Side-chain replacements in a nanobody against a superoxide dismutase domain protein

The target was a superoxide dismutase copper/zinc binding domain-containing protein from the fish group Clupeocephala, possibly a single domain of it: INMKLVSTLGSWFGPGVSTGQIQFYQSVPNGPTNISVSLSNLNAMAGGYHVHILPIKPNSSEPCSAANIRGHYNPLSVNITLSPPPGNGTVDQYEIGDISGKFGLLTGLNQAQELYRDSNLPLTGPHSIVGRSVVIHYSNGFGFLCMHLHRKNGVLNILNFTI

The binder was a 123-residue nanobody with the starting sequence: AVQLQASGGGFVQPGGSLRLSCAASGFTSSLGTMGWFRQAPGKEREFVSAIRLSRGSTYYADSVKGRFTISRDNSKNTVYLQMNSLRAEDTATYYCAASEFNNHYQQDDYEYWGQGTQVTVSS

Co-folded model of the target and the binder:
């Protein structure tokens, strides 16, 4: 069984020594997207985190900036002024790329180990996040860390691992 | 098998306090979420509070914020709901729920449910 897996890979662009990955995968075909967040050494600097429109261009002096990767991925044009506070709404009330809106901020954390289900974050089709980027923001909204998203074709056969 | 046992319900006068407990057996995930929902007669089950087991983040419905406090005992897989300044509208069956995922807001986010404990706030 081929699972759709989209993941950050390698080292995060940005200051400090933060490590880890954010992975997006479906347990069943066309089912909700599972989001596995495993981050360390955030040093309480993180706030929100989002999918951004473009991948990171190499050799940018500001790799996590809107000039390099554009803004939050919002293909359905959700009006963010109507979104509930982070974590206090259903996934359809936020931009498709608004992971922290849907599931809560990273504020105050040095490390995060989270697993979410998101029925509103596609890995295929016209609104797919494949080939875009993820930005972890400072609390003030400026980009802190970023990394582009890769598709991993058929490499992980999660059904063969014990839980 | 995962089993959740809620306890601590009872009768209390308005303004009083109760402490609910939910003991989980067979649920060993350090990354999951436990929470409380309630259902009054004739109403839909509604979110009350949740806590993420990995980091202790807490969430509250607006109707209980400032009056209810969720906490946990990491060594026993038990969560508590301290309910202060109780009101007649808090009368309901309170259900404990658990999920291996960190979604917390909707009842469909939770895979495991206890039988519930009755809370009655009346003069």
């Amino acid at each position: 069984i081929n699972m759709k897996l989209v993941s950050t890979l390698g080292s995060w662009f940005g200051p400090g020594v933060s490590t880890g990955q954010i992975q997006f995968y479906q347990s069943v075909p066309n089912g909700p997207t599972n989001i596995s967040v495993s981050l360390s050494n955030l040093n309480a600097m993180a706030g929100g985190y989002h999918v951004h429109i473009l991948p990171i261009k190499p050799n940018s002096s500001e790799p996590c900036s809107a000039a390099n990767i554009r803004g939050h991925y919002n293909p359905l044009s959700v009006n963010i002024t109507l979104s509930p506070p982070p974590g206090n709404g259903t996934v359809d009330q936020y931009e498709i790329g608004d992971i922290s809106g849907k599931f809560g901020l990273l504020t105050g954390l040095n490390q995060a180990q989270e697993l979410y289900r998101d029925s509103n974050l596609p890995l295929t089709g016209p609104h797919s996040i494949v080939g875009r980027s993820v930005v972890i923001h400072y609390s003030n909204g400026f980009g802190f860390l970023c990394m582009h998203l890769h598709r991993k074709n058929g490499v992980l056969n999660i059904l063969n691992f014990t839980i | 098998a995962v089993q959740l046992q809620a306890s601590g319900g009872g009768f209390v006068q308005p303004g009083g306090s109760l402490r609910l407990s939910c003991a989980a057996s067979g649920f060993t995930s350090s990354l999951g979420t436990m929470g409380w929902f309630r259902q009054a007669p004739g109403k839909e089950r509604e979110f009350v509070s949740a806590i993420r087991l990995s980091r202790g983040s807490t969430y509250y419905a607006d109707s209980v914020k400032g009056r209810f406090t969720i906490s946990r005992d990491n060594s026993k897989n038990t969560v508590y709901l301290q309910m202060n300044s109780l009101r007649a509208e808090d009368t309901a069956t309170y259900y404990c729920a658990a999920s291996e995922f960190n979604n917390h807001y909707q009842q469909d986010d939770y895979e495991y449910w206890g039988q519930g404990t009755q809370v009655t706030v009346s003069s």

The site comprised a target strand, Q113 to R117, the G87 to T90 loop, and nearby F103 and L109. The binder's third complementarity-determining region (CDR3) met the strand through F101, N102, N103 and E111, and the loop through H104, Y105 and Q106. From CDR2, R52 and R55 formed salt bridges with target E114, while L31 of CDR1 rested on target Q113. Numbering is sequential along each chain and follows no antibody scheme.

All structures and outcomes described here were computed, not measured. Each variant was made from, and compared with, the best design up to that point, called the template.

Y105H left predicted affinity about the same. The tyrosine had lain against target N88, G89 and T90. Histidine stayed against N88 and G89 and hydrogen-bonded to the backbone of G87 to G89, but no longer reached T90, and binder R55 lost its packing with target E114. A smaller, polar ring seemed an even trade, and the starting design remained the template.

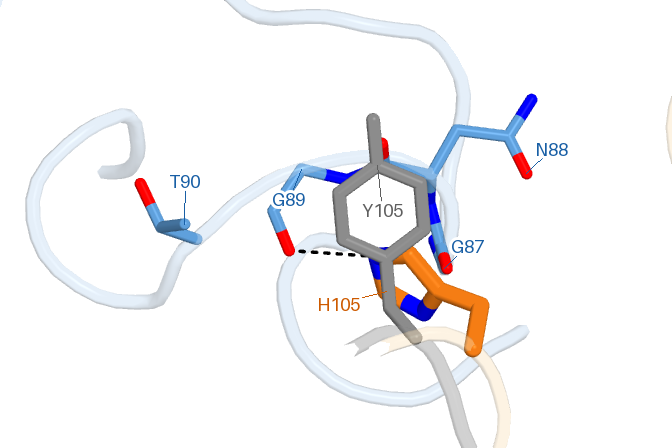
Y105H beside target G87 to T90, with the old side chain in gray, the new one in orange and target residues in blue. Here and below, any dashes link polar atoms that lie close in one sampled model; the text counts only contacts that most of the models share.

R52H+N102R gave a poorer predicted binder. Besides pairing with target E114, R52 had hydrogen-bonded to target Y116 and the F103 backbone; the shorter histidine made no lasting contact. R102 kept the asparagine's main-chain hydrogen bond to target L115 and formed its own salt bridge with E114. The new charge pair apparently did not offset the losses, although neither replacement could be blamed alone.

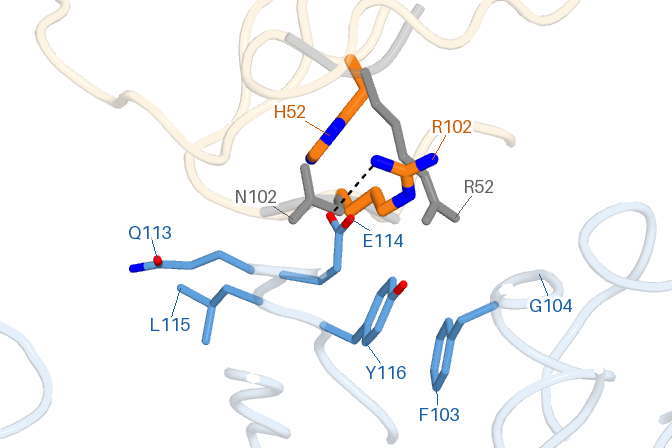
R52H+N102R with target F103, E114, L115 and Y116.

N103I was expected to reduce affinity. The asparagine had fitted against target Y116 and R117 and hydrogen-bonded to the R117 backbone. Isoleucine, whose branched side chain cannot form hydrogen bonds, held none of these contacts. The binder shifted, and its R52 parted from target Y116, suggesting that the small amide helped to position more than its own loop.

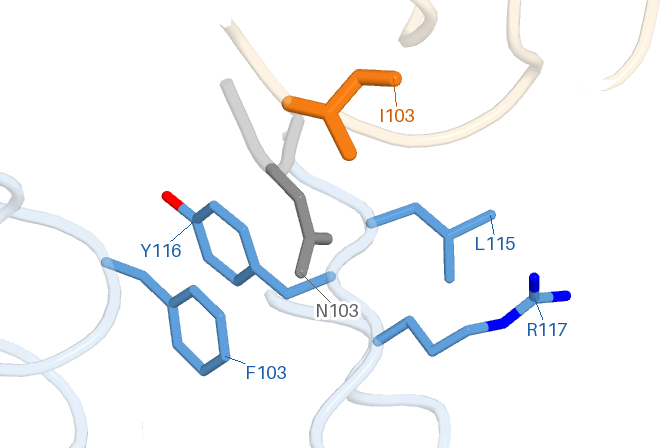
N103I with target F103, Y116 and R117.

With R52F+N102Y+N103W, predicted affinity was far lower. Polar side chains that had hydrogen-bonded to the target strand all became bulky aromatics, and the binder could no longer be placed reliably. Crowding and lost hydrogen bonds were plausible causes, but there were no trustworthy new contacts to inspect.

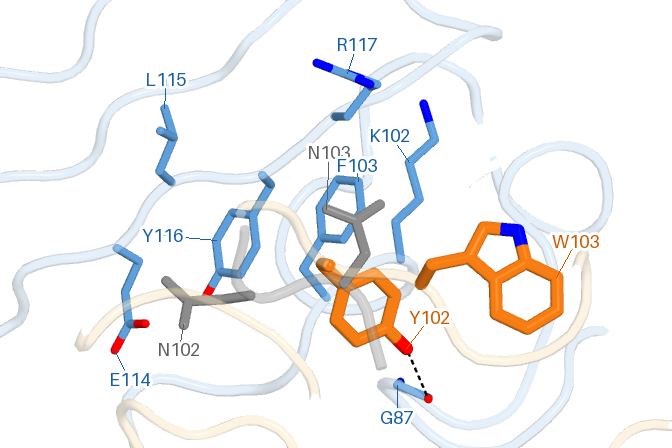
N102Y and N103W with target F103 and E114 to R117.

H104P+E111D was expected to hurt binding. H104 had touched target G87 and hydrogen-bonded to its backbone, whereas proline, which has no hydrogen-bond donor, made no stable contact. D111 preserved the salt bridge to target R117. Elsewhere, binder N102 and Y105 gained hydrogen bonds, but R52 lost its hold on target E114 and Y116. Proline seemed the likelier cause, though it was not tested alone.

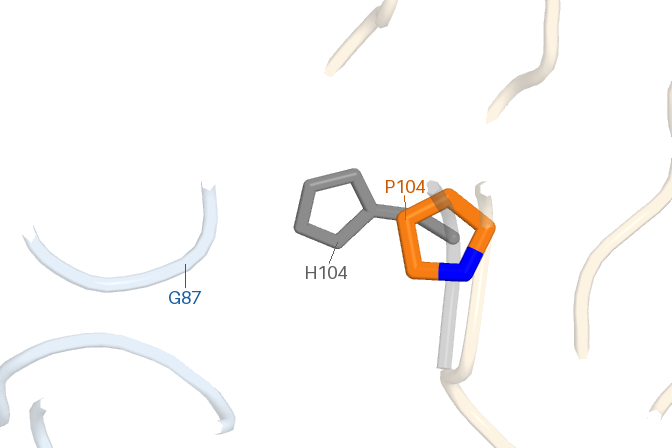
H104P beside target G87.

E100Y+Q106H made no appreciable difference to predicted affinity. Y100 reached target I163, where the glutamate had had no regular partner, and H106 lay against target T90 as the glutamine had. An added contact thus need not improve a design, and the template stayed as it was.

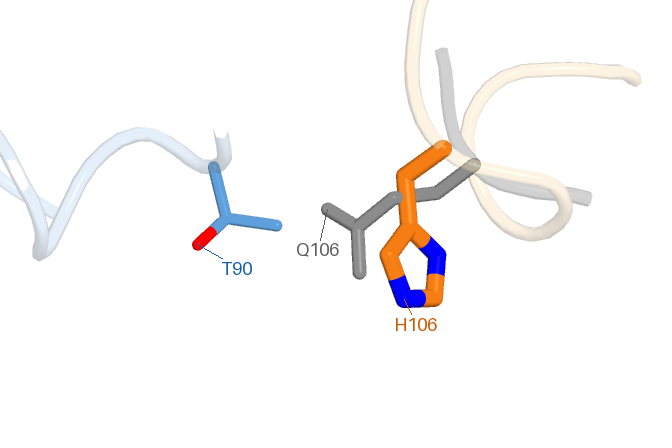
Q106H beside target T90.

S30H+E100T+D108S produced a better predicted binder and became the template. None of these positions engaged the target consistently before or after. Binder L31 even lost contact with target Q113, and binder E111 its salt bridge with target R117, so the contacts did not explain the gain. Removing negative charge from CDR3 may have mattered, but the replacements were not separated.

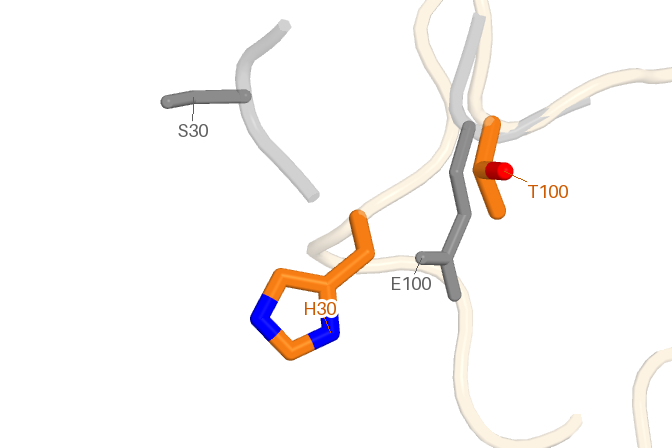
S30H and E100T, with no target residue near enough to be drawn.

Against this template, F101W+N103R+Y105T was expected to reduce affinity sharply. F101 and N103 had lain along the target strand, and Y105 on the target loop. The variant yielded no dependable model of the complex. Larger side chains at the strand and a smaller one at the loop may have disturbed both patches at once.

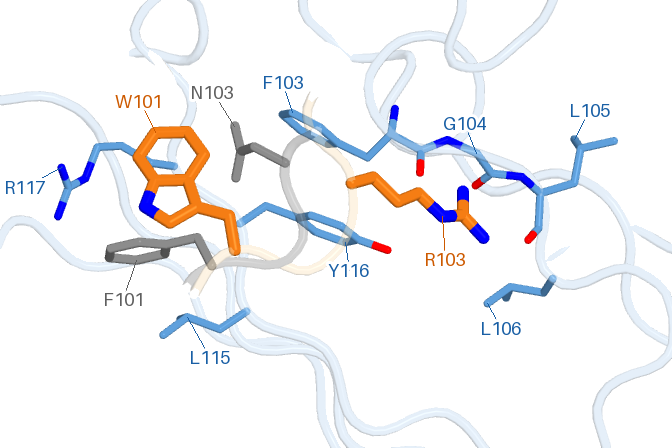
F101W and N103R, laid onto the template's pose, with target F103 and L115 to R117.

Predicted affinity was lower for F101Q. The phenylalanine had spanned target L115, Y116 and R117, while glutamine touched L115 and R117 but missed Y116. A broad nonpolar ring probably covered this stretch of strand better than a flexible amide.

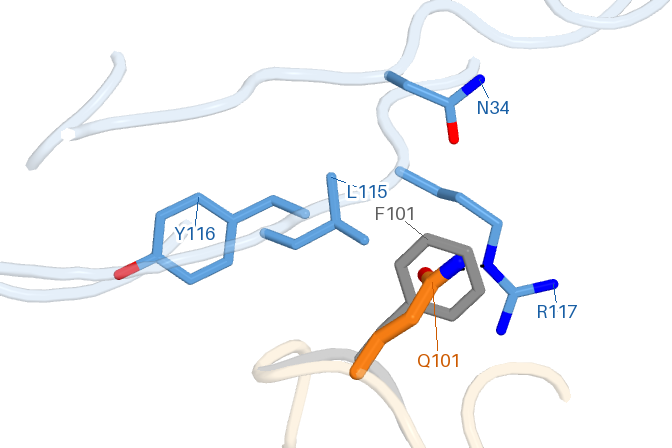
F101Q with target N34 and L115 to R117.

Y105Q was a poorer predicted binder. Glutamine hydrogen-bonded to the backbone of target G87 and N88 and stayed against N88, but gave up the tyrosine's packing with G89 and T90. Histidine had made similar bonds without a net cost, which suggested that a flat ring was what suited this loop. Glycines leave the backbone exposed, offering a surface on which a ring can lie.

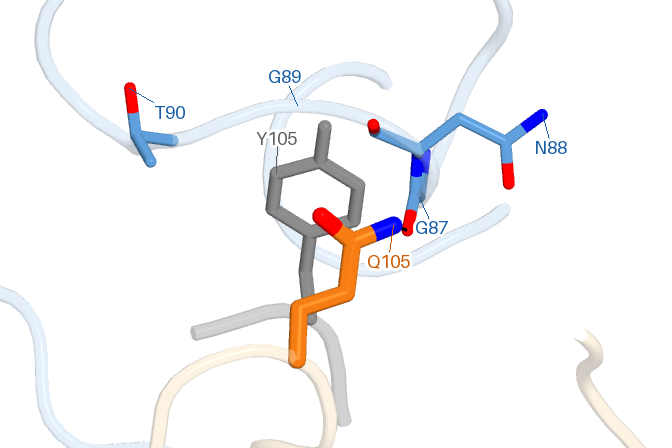
Y105Q beside target G87 to T90.

N103L was expected to hurt binding severely. In the template, the asparagine nestled against target F103, Y116 and R117 and bonded to the R117 backbone; with leucine, no reliable binding arrangement emerged. Leucine is close to asparagine in size but nonpolar, so this result, together with N103I, pointed to a need for the amide's hydrogen bonding and shape.

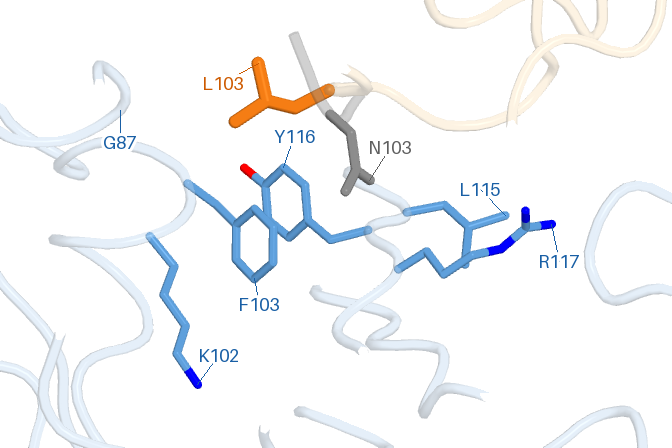
N103L with target F103 and L115 to R117.

Y105R+Q106G lowered predicted affinity. Of the tyrosine's target partners, arginine retained only N88, and glycine lacked the side chain with which Q106 had reached target T90. Thinner coverage of the loop was the likely cost, and either replacement could have contributed.

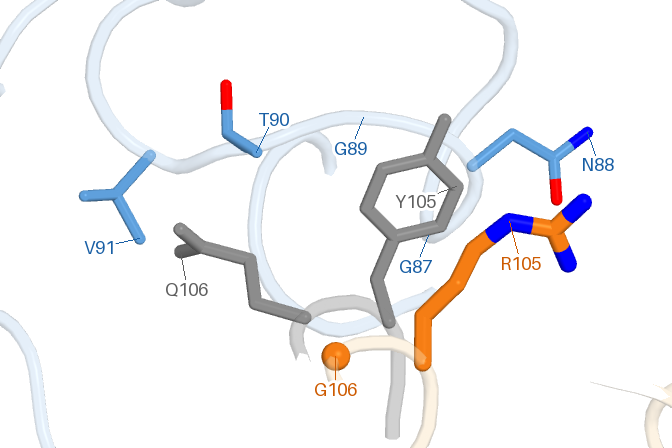
Y105R+Q106G beside target G87 to V91.

S54N+N103E gave a much poorer predicted binder. S54 had only grazed target E114, whereas N103 had been closely fitted to the strand. The variant's placement was too uncertain to show new contacts. Given the single replacements at binder position 103, suspicion fell on the longer, charged glutamate, although S54N could not be cleared.

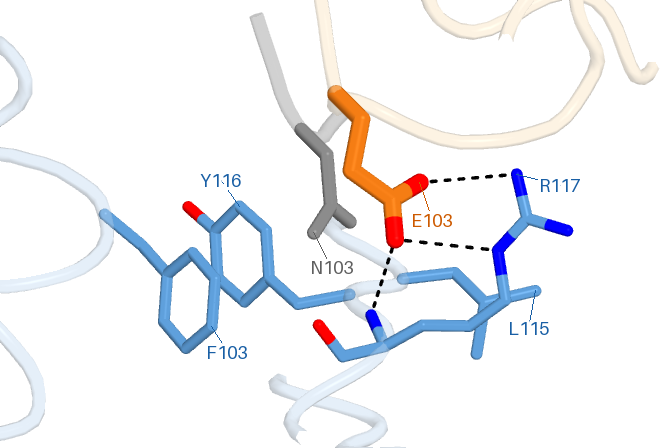
N103E with target F103 and L115 to R117.

For Y59L+N102W, predicted affinity was far lower. Y59 had brushed the target around G87 and G104, while N102 had sat against target E114 and Y116 and bonded to the L115 backbone. No credible complex was obtained. Tryptophan may have been too large where the main chains paired, but losing the tyrosine may also have counted.

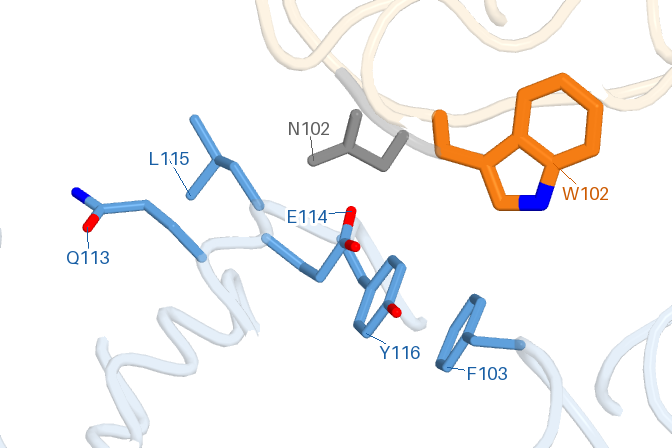
N102W with target F103 and Q113 to Y116.

G32R was expected to enhance affinity, and it was carried forward. The glycine in CDR1 had made no persistent contact, but arginine reached target L115 and lay against it. The gain probably came from extending the interface along the strand, since arginine's long hydrocarbon stem can cover a leucine while its charged tip stays free for polar partners.

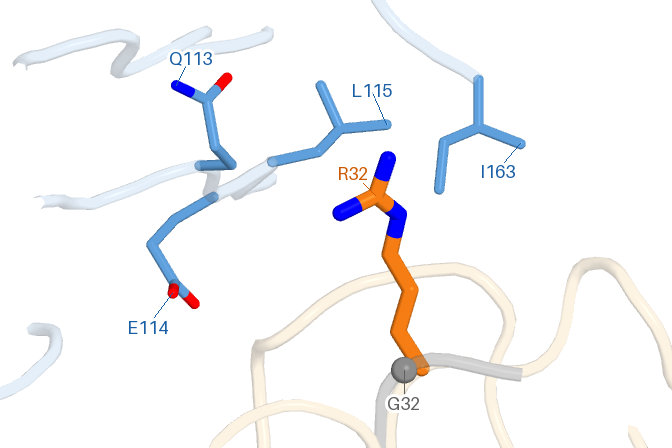
G32R with target Q113, E114, L115 and I163.

Predicted affinity was higher with R52I+R55H, and both replacements entered the template. Isoleucine gave up the salt bridge and hydrogen bonds of R52 and only skimmed target E114. H55 kept the contact with target L109 and exchanged a salt bridge to E114 for a hydrogen bond. Meanwhile, binder Y59 settled against target G87 and G104. The shorter side chains may have allowed CDR2 a closer fit, though their separate effects were unknown. Well connected as it had looked, R52 was dispensable in this combination.

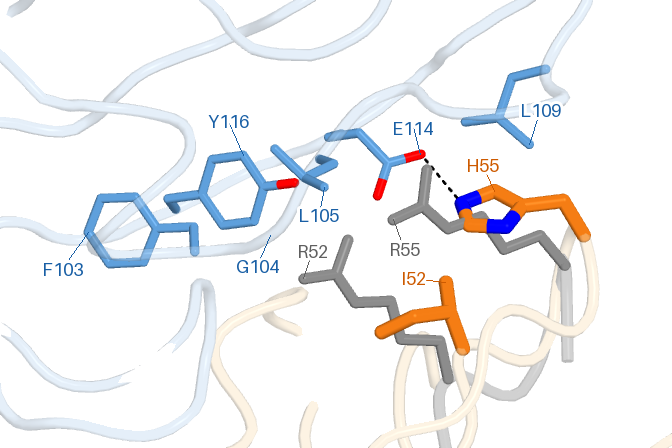
R52I+R55H with target F103, G104, L109, E114 and Y116.

R32L+S57I+Y105R was expected to reduce affinity. In the template, R32 both covered target L115 and hydrogen-bonded to the Q113 backbone; leucine scarcely reached L115. I57 made firmer contact with target L109 than serine had. R105 bonded to the backbone of target N88 but left G89 and T90, and binder Y60 lost its backbone hydrogen bond to N88. The losses at the strand and loop seemed together to outweigh the gains.

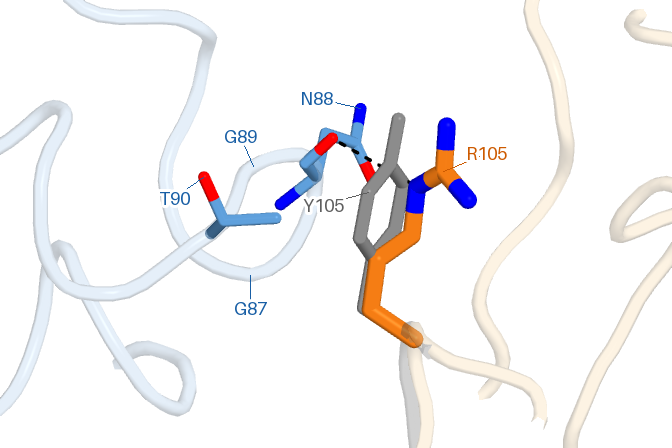
Y105R beside target G87 to T90.

I52D+Y59T+Q106Y was a far poorer predicted binder. Aspartate put a negative charge close to target E114, where isoleucine had been neutral, and threonine lost the packing of Y59 against target G87 and G104. Y106 still touched target T90, but binder Y60, N103 and H104 all shed contacts. Charge repulsion and the missing ring at position 59 were both reasonable explanations.

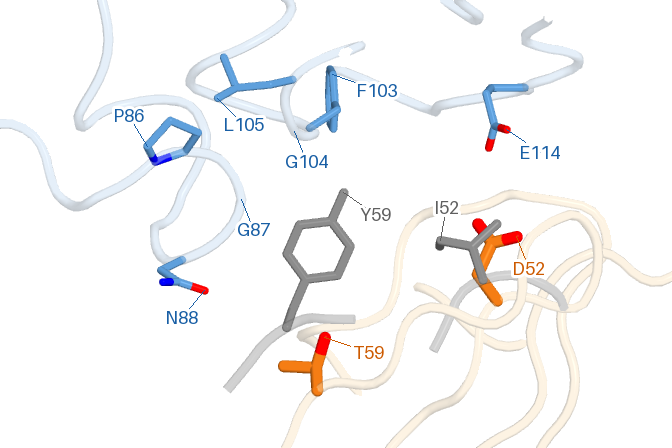
I52D and Y59T with target G87, F103, G104 and E114.

The best design overall carried S30H+G32R+R52I+R55H+E100T+D108S. It was a far better predicted binder than the starting nanobody, and its interface was modelled with confidence. Its sequence was: AVQLQASGGGFVQPGGSLRLSCAASGFTSHLRTMGWFRQAPGKEREFVSAIILSHGSTYYADSVKGRFTISRDNSKNTVYLQMNSLRAEDTATYYCAASTFNNHYQQSDYEYWGQGTQVTVSS

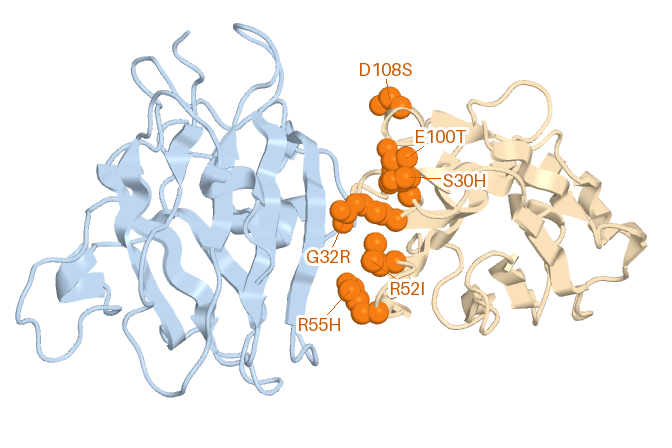
The whole final complex, with the target in pale blue, the binder in pale orange and side chains that differ from the start as orange spheres.

Taken together, the predictions favored a binder whose CDR3 held both the target strand and the glycine-rich loop. At the strand, this meant phenylalanine at binder position 101 and small, backbone-bonding asparagines at 102 and 103, with the clearest evidence for N103. At the loop, it meant a ring at 105, either tyrosine or histidine, probably supported by H104 and by a side chain at 106 able to reach target T90. Around this core, the predictions favored arginine at binder position 32, reaching target Q113 and L115; the I52 and H55 pair near target E114; and Y59 against target G87 and G104. Binder H30, T100 and S108 were expected to help as a group, for reasons the contacts did not reveal.

The predictions argued against isoleucine or leucine at binder position 103 and against removing the rings at 101 and 105. On the less direct evidence of combined replacements, they also disfavored bulky or charged side chains at 102 and 103, proline at 104, a smaller residue at 59, and a negative charge at 52 facing target E114.